The binder covered a patch of a NUDIX hydrolase from Pseudomonadota made mostly of loops and strands, where exposed hydrophobic side chains sat among many charged ones. All the structures and outcomes here were predicted by computer, and none was checked in an experiment.

Target sequence: MQGVIETGQHSTAENGSPGDMDFVPGIRNTVRALIIKGDHVLLLEKSGAGDSLRYALPGGGQDLGETLEQALQRECLEEIGASVRLCELLHVADFFRVKEIEPPLKRHLVEFVFLCQLPDDYSPQNGHHPDKSQIRVVWMPLDKLGNLTFTPHYLPACITRFTNRVHQNHYLGEFNDDPSS

Starting binder, a 72-residue minibinder: SRSAFERFAEAYTARYGDASPEEVVFAYFDQKGIDQAEALKRNGMTLERLLEIFFDDDDDDSEAILEYFRRR

Predicted starting complex, target first:
Amino acid sequence: MQGVIETGQHSTAENGSPGDMDFVPGIRNTVRALIIKGDHVLLLEKSGAGDSLRYALPGGGQDLGETLEQALQRECLEEIGASVRLCELLHVADFFRVKEIEPPLKRHLVEFVFLCQLPDDYSPQNGHHPDKSQIRVVWMPLDKLGNLTFTPHYLPACITRFTNRVHQNHYLGEFNDDPSS
Amino acid sequence: SRSAFERFAEAYTARYGDASPEEVVFAYFDQKGIDQAEALKRNGMTLERLLEIFFDDDDDDSEAILEYFRRR
Repeated sequence: MQGVIETGQHSTAENGSPGDMDFVPGIRNTVRALIIKGDHVLLLEKSGAGDSLRYALPGGGQDLGETLEQALQRECLEEIGASVRLCELLHVADFFRVKEIEPPLKRHLVEFVFLCQLPDDYSPQNGHHPDKSQIRVVWMPLDKLGNLTFTPHYLPACITRFTNRVHQNHYLGEFNDDPSS
Repeated sequence: SRSAFERFAEAYTARYGDASPEEVVFAYFDQKGIDQAEALKRNGMTLERLLEIFFDDDDDDSEAILEYFRRR
């Protein structure tokens, strides 16, 4: 397979997205670091609903006046306590996340994922200002990615294609929140 | 530890002196790329609603912004 992800410009008619849901004003750029060491990927382990766990790549939103690299460096220092070196842009996607407030709103994210490297002597640790839900930083075996509750939900498949050397376009298309999550 | 807003407010007031709490808060919204917030508040939206719309529960900025605004 060429590694092309079906574009998400088709939400199914039933797709669970509220067709008339309003947007949070503005588009937000987010930037994420994919960091691989051997057969492991560096993830944030976060608390989810109830006693559940959920996982994410390090990163976050771009502030006004920052480049994507500057935003990623700031987020990594905050979350994992280390600077990263950006190696290569892997993908960009449009992600429409449901914000669960009353009434619900869609948040439009443009998500950038970079392959990155850590200093050789890094050991997993929280940085100086992790998000409230962050529990710890972990090396996760790549073969476990498909079993995780992951935010955003579309990333494990993209990471797996990259690590298996399956071709992917840099622009992945549109993704929406999983209505069953 | 101090929130991103608290660090911003300290730097902003150190640089710009006599900024009102409202000026500091909306300067922070602007830094986050949220330039619609001041107009929405002028048209009747509460600060609490703005924070609910534009910020996530997972960060601590909302509480810090509310405390800053209410105490000043």

Each candidate was built on the template, meaning the best design so far, and compared with it. Replaced residues are always the binder's, and the partners they contact are the target's.

The first candidate was Ser3Thr + Ile34Phe, both in loops. Ser3 had grazed His129, and Ile34 had no steady partner. So edited, the binder was predicted to bind more strongly, and it became the template. Thr3 packed against His129 and Phe34 against Arg28. Aromatic rings pair well with arginine, though either replacement could have supplied the gain.

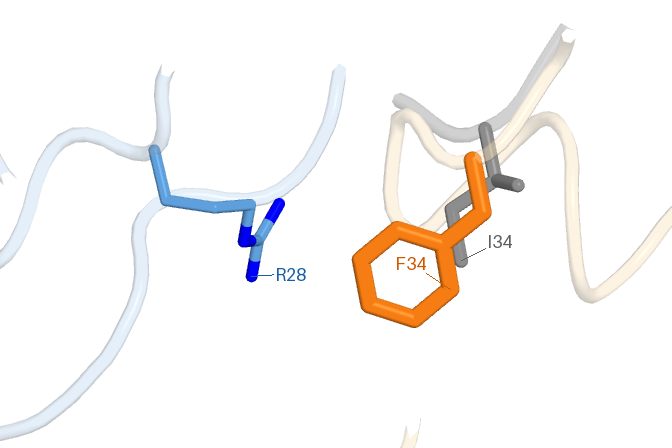
Ile34Phe beside target Arg28, with the old side chain in gray, the new one in orange and target residues in blue. In every panel, a dashed line is a polar contact in that particular model; only those that persist from model to model count as bonds in the text.

Next came Gly33Asn + Phe54Leu + Phe55Leu + Glu63Ala. Phe54, in helix 4, had rested on Val24 and Pro25, and Phe55's backbone had hydrogen-bonded to Lys99. Gly33 and Glu63 had only brushed Arg28 and Lys132, respectively. The model indicated severely impaired binding, with no reliable pose. Losing the ring at 54 was one plausible cause.

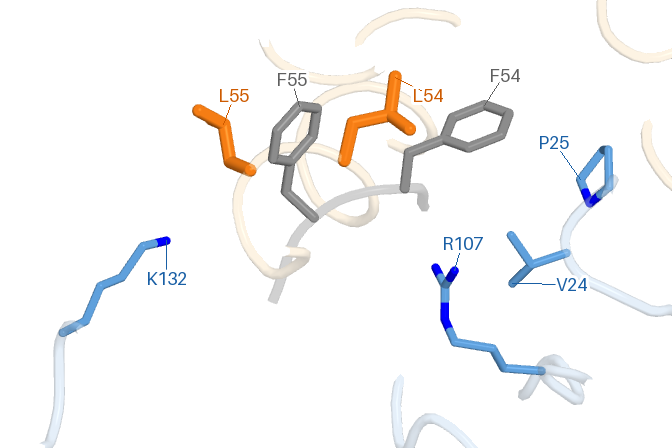
Phe54Leu + Phe55Leu with target Val24, Pro25, Arg107 and Lys132.

In Ile53Val + Asp58Trp, helix 4's Ile53 had lain against Val24 and Leu105, while the loop residue Asp58 had formed salt bridges with Lys46 and Arg54 and hydrogen bonds with Lys132 and Ser133. The pair shifted predicted binding unfavorably. Val53 lost Val24, and Trp58 found no lasting contact, probably because a bulky neutral ring could not stand in for a carboxylate among basic residues.

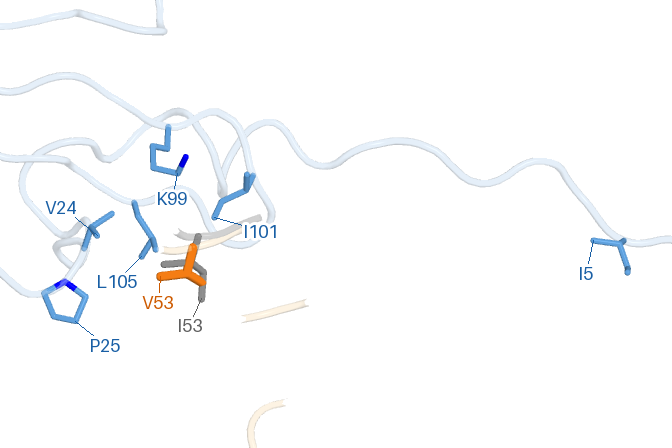
Ile53Val with target Val24, Ile101 and Leu105.

Arg2Leu + Thr3Leu + Asn43Leu + Ile53Gln changed two residues touching His129, one without a partner in helix 3, and Ile53 on its hydrophobic patch. This candidate was expected to bind far less strongly. Leu2 and Leu3 scarcely reached His129, and Gln53 kept Leu105 but lost Val24. Loosening two sites at once may explain the drop.

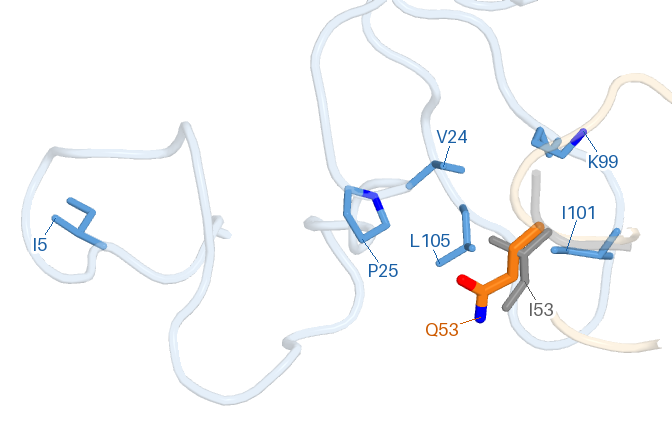
Ile53Gln with target Val24, Ile101 and Leu105.

In Arg7Asp + Gly33Ala + Leu40Asp + Arg72His, only helix 1's Arg7 had held a firm contact, a salt bridge with Glu78. Modelled binding was greatly impaired, and no dependable pose emerged. Placing a charge at hydrophobic Leu40 might have disturbed helix 3, but the cause remained unresolved.

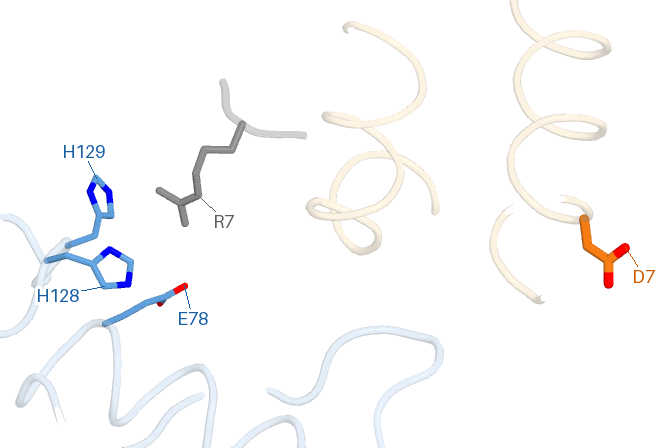
Arg7Asp, laid onto the template's pose, with target Glu78, His128 and His129.

Lys32Gln + Asp56Met replaced helix 2's Lys32, salt-bridged to Asp63, and the loop's Asp56, bridged to Arg97 and Lys99. Placed in the template, they shifted predicted binding sharply for the worse. The binder could not be positioned with confidence, plausibly because both replacements erased complementary charges.

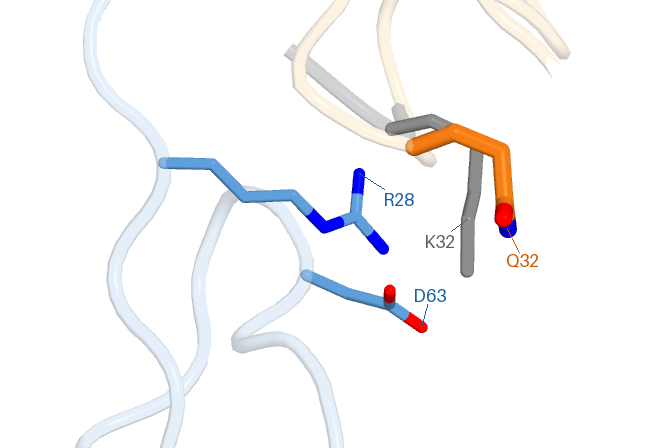
Lys32Gln with target Arg28 and Asp63.

Asp30Val + Gln31Lys also altered helix 2, where Asp30 had skimmed Leu64 and Gln31 had shared a backbone hydrogen bond with it. This candidate was predicted to bind more strongly and became the template. Lys31 kept that bond and added a salt bridge to Asp63. Together with removing a nearby acid, this probably suited the target's negative charge there.

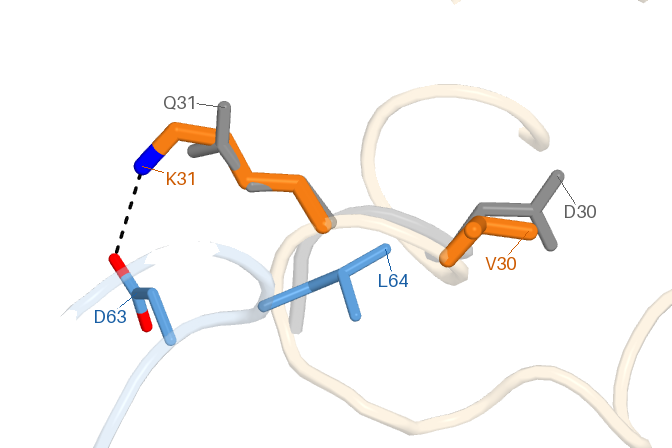
Asp30Val + Gln31Lys with target Asp63 and Leu64.

Gln36Met + Phe54Tyr + Phe55Arg + Asp60Ser involved both residues covering Pro25, Phe55 beside Lys99, and Asp60, which had touched His129 and Lys132. The calculation pointed to much weaker binding. The binder moved, Tyr54 left Val24 and Pro25, and Met36 and Ser60 had no steady partners. The added hydroxyl may have suited that nonpolar spot poorly.

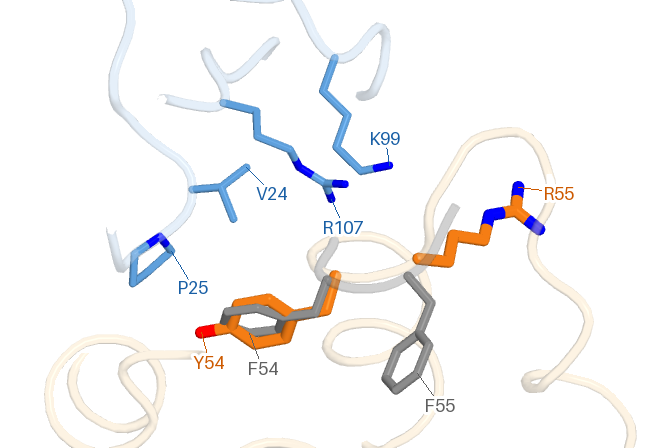
Phe54Tyr + Phe55Arg with target Val24, Pro25, Lys99 and Arg107.

In Ser1Gly + Ala4Trp + Arg49Met + Ile53Val, Ser1 had hydrogen-bonded to His129 with Ala4 close by, Arg49 had bonded to Glu102's backbone, and Ile53 had touched Val24 and Leu105. The set moved predicted binding unfavorably. Trp4 packed on Glu78 and His129, but both hydrogen bonds vanished, Val53 traded Leu105 for Ile101, and binder Phe54 lost Pro25. The new packing apparently could not cover those losses.

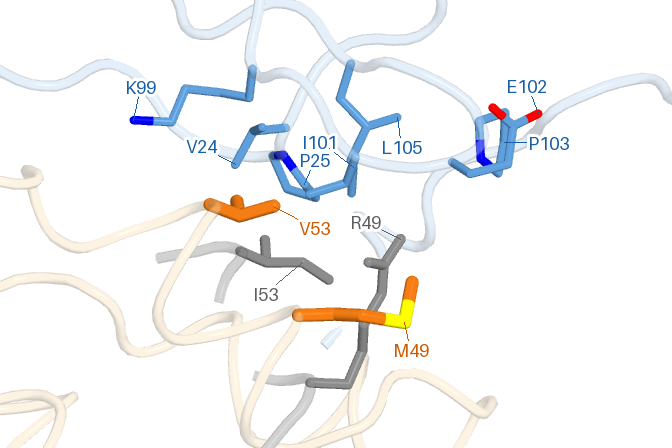
Arg49Met + Ile53Val with target Val24, Ile101, Glu102 and Leu105.

Ser1Thr + Arg2Tyr changed two N-terminal residues hydrogen-bonded to His129. The candidate was expected to bind about as strongly, and the template stayed. Both bonds disappeared, suggesting that they had contributed little.

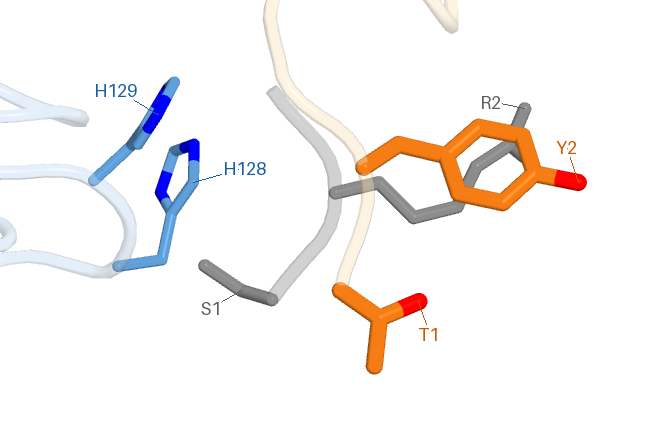
Ser1Thr + Arg2Tyr with target His128 and His129.

With Leu40Phe + Asp59Pro, the old residues had made only glancing contact, Leu40 with Pro25 and Asp59 with Lys132. The model showed heavily impaired binding. Phe40 packed on Pro25, but binder Gln36 lost that contact, and binder Asp57 lost its backbone bond to Lys132. The ring may have crowded its neighbor, or proline may have distorted the acidic loop.

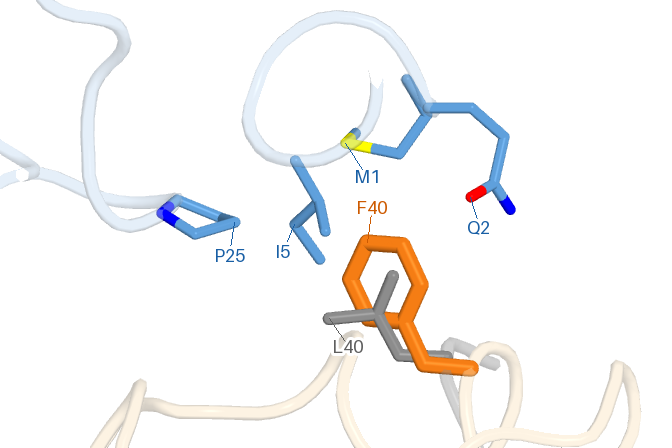
Leu40Phe with target Pro25, Met1, Gln2 and Ile5.

Phe34Ile + Phe54Leu exchanged the ring on Arg28 and the ring on Val24 and Pro25. In the template, this pushed predicted binding steeply downward. Ile34 hardly met Arg28, and Leu54 kept only the backbone bond to Arg107. Branched side chains seemed unable to supply the same broad packing faces.

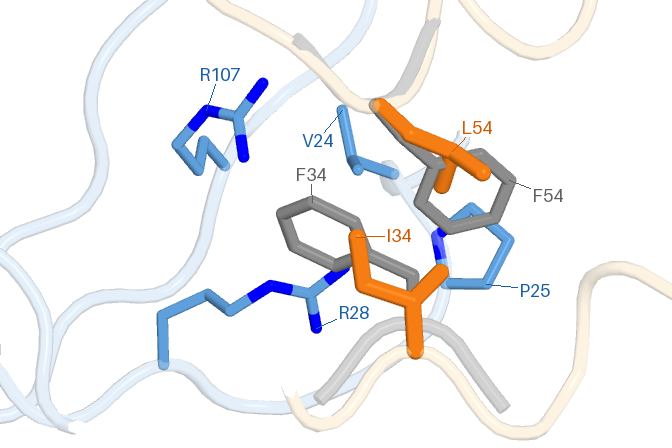
Phe34Ile + Phe54Leu with target Val24, Pro25, Arg28 and Arg107.

Lys31Asp + Arg49Glu + Phe54Leu + Phe55Tyr altered the partners of Asp63, Glu102, Val24 and Pro25, and Lys99, in that order. This candidate was predicted to bind much less strongly and had no trustworthy pose. The charge reversals would have put acids near target acids, possibly compounding the loss of Phe54.

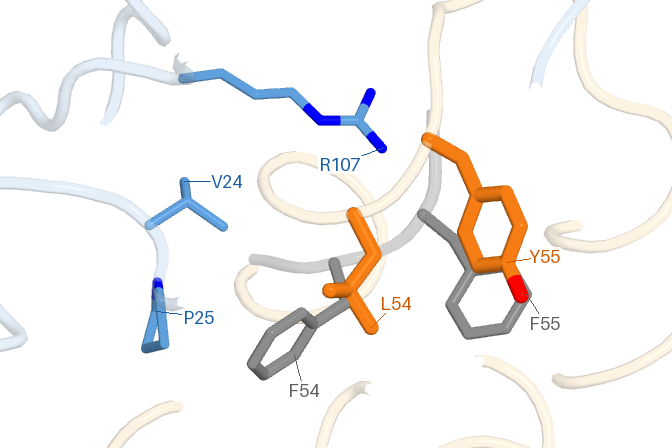
Phe54Leu + Phe55Tyr with target Val24, Pro25 and Arg107.

In Arg7Asp + Val30Arg + Asp35Gly + Asp60Pro, Arg7 had by then only grazed Glu78, His128 and His129. Val30 had brushed Leu64, Asp35 had no partner, and Asp60 had touched His129 and Lys132. Modelled binding improved, making this the template. Asp7 hydrogen-bonded to His129, while Pro60 gave up that bond but still packed on Lys132. Proline often fits the start of a helix and may have steadied helix 5, though no replacement was tested alone.

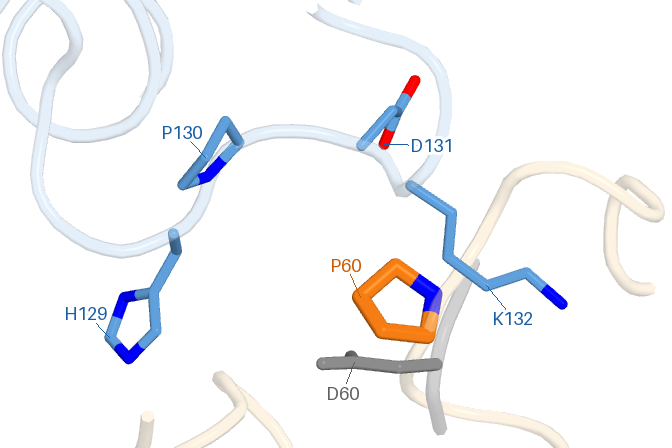
Asp60Pro with target His129, Pro130, Asp131 and Lys132.

Gly33Ala + Asp57Pro changed loop residues that had skimmed Leu64 and bonded through the backbone to Lys132, respectively. They left predicted binding roughly where it was and were not kept. Ala33 made only faint contacts, and Pro57 retained the bond, which evidently needed no acidic side chain.

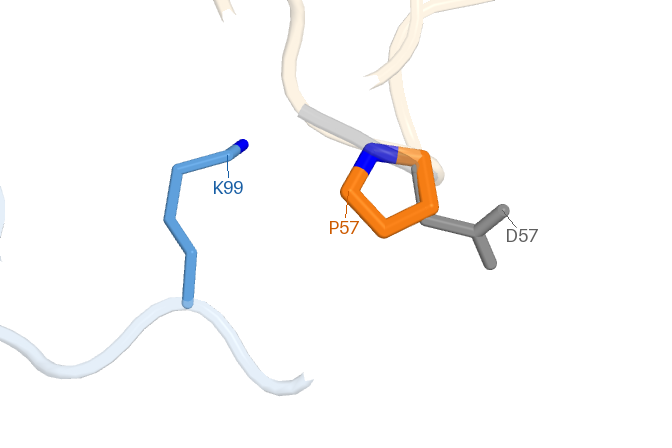
Asp57Pro with target Lys99.

In Arg30Met + Asp59Thr, Arg30 had lightly touched Leu64, and Asp59 had sat near the like-charged Asp131. The candidate was expected to bind about as strongly, so the template stood. Met30 packed on Leu64 and Thr59 removed the repulsion, but binder Asp56 lost its bridge to Lys99, perhaps offsetting both.

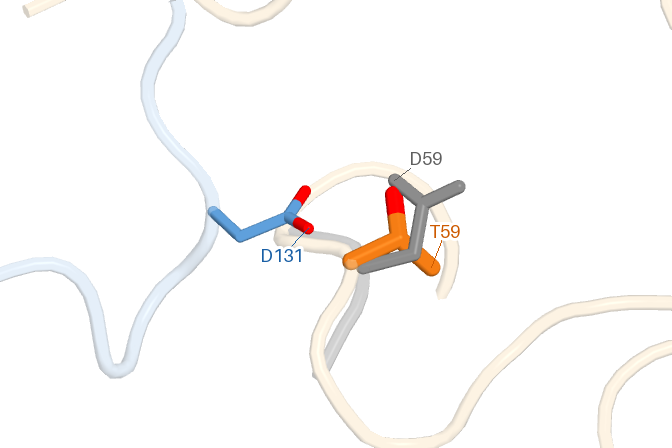
Asp59Thr with target Asp131.

The best design therefore carried Ser3Thr + Arg7Asp + Asp30Arg + Gln31Lys + Ile34Phe + Asp35Gly + Asp60Pro. It had a confidently modelled interface and was predicted to bind far better than the starting binder.

Final sequence: SRTAFEDFAEAYTARYGDASPEEVVFAYFRKKGFGQAEALKRNGMTLERLLEIFFDDDDPDSEAILEYFRRR

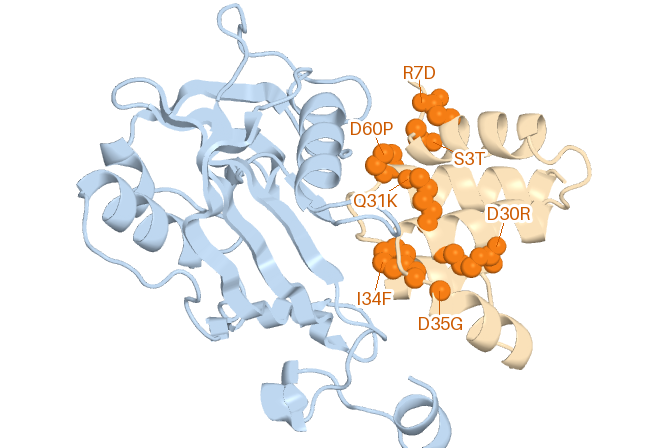
The final complex, with the target in pale blue, the binder in pale orange and the changed side chains as orange spheres.

Replacements always came in groups, so preferences at single positions were inferences. The predictions favored a hydrophobic core on the binder, with Ile53 and Phe54 covering target Val24, Pro25 and Leu105, and an aromatic ring at 34 against target Arg28. Around it they favored matched charges: binder lysines at 31 and 32 for target Asp63, Asp56 for target Arg97 and Lys99, and Asp58 for target Arg54. Binder Arg49 supplied a hydrogen bond to the backbone of target Glu102, and Thr3, Asp7 and Pro60 fitted along the target loop bearing His129 and Lys132.

Binder positions 1, 2, 30 and 57 looked tolerant. The predictions argued against candidates that replaced Ile53 or Phe54, even conservatively, that neutralized or reversed the matched charges, or that paired extra bulk at 40 with proline at 59.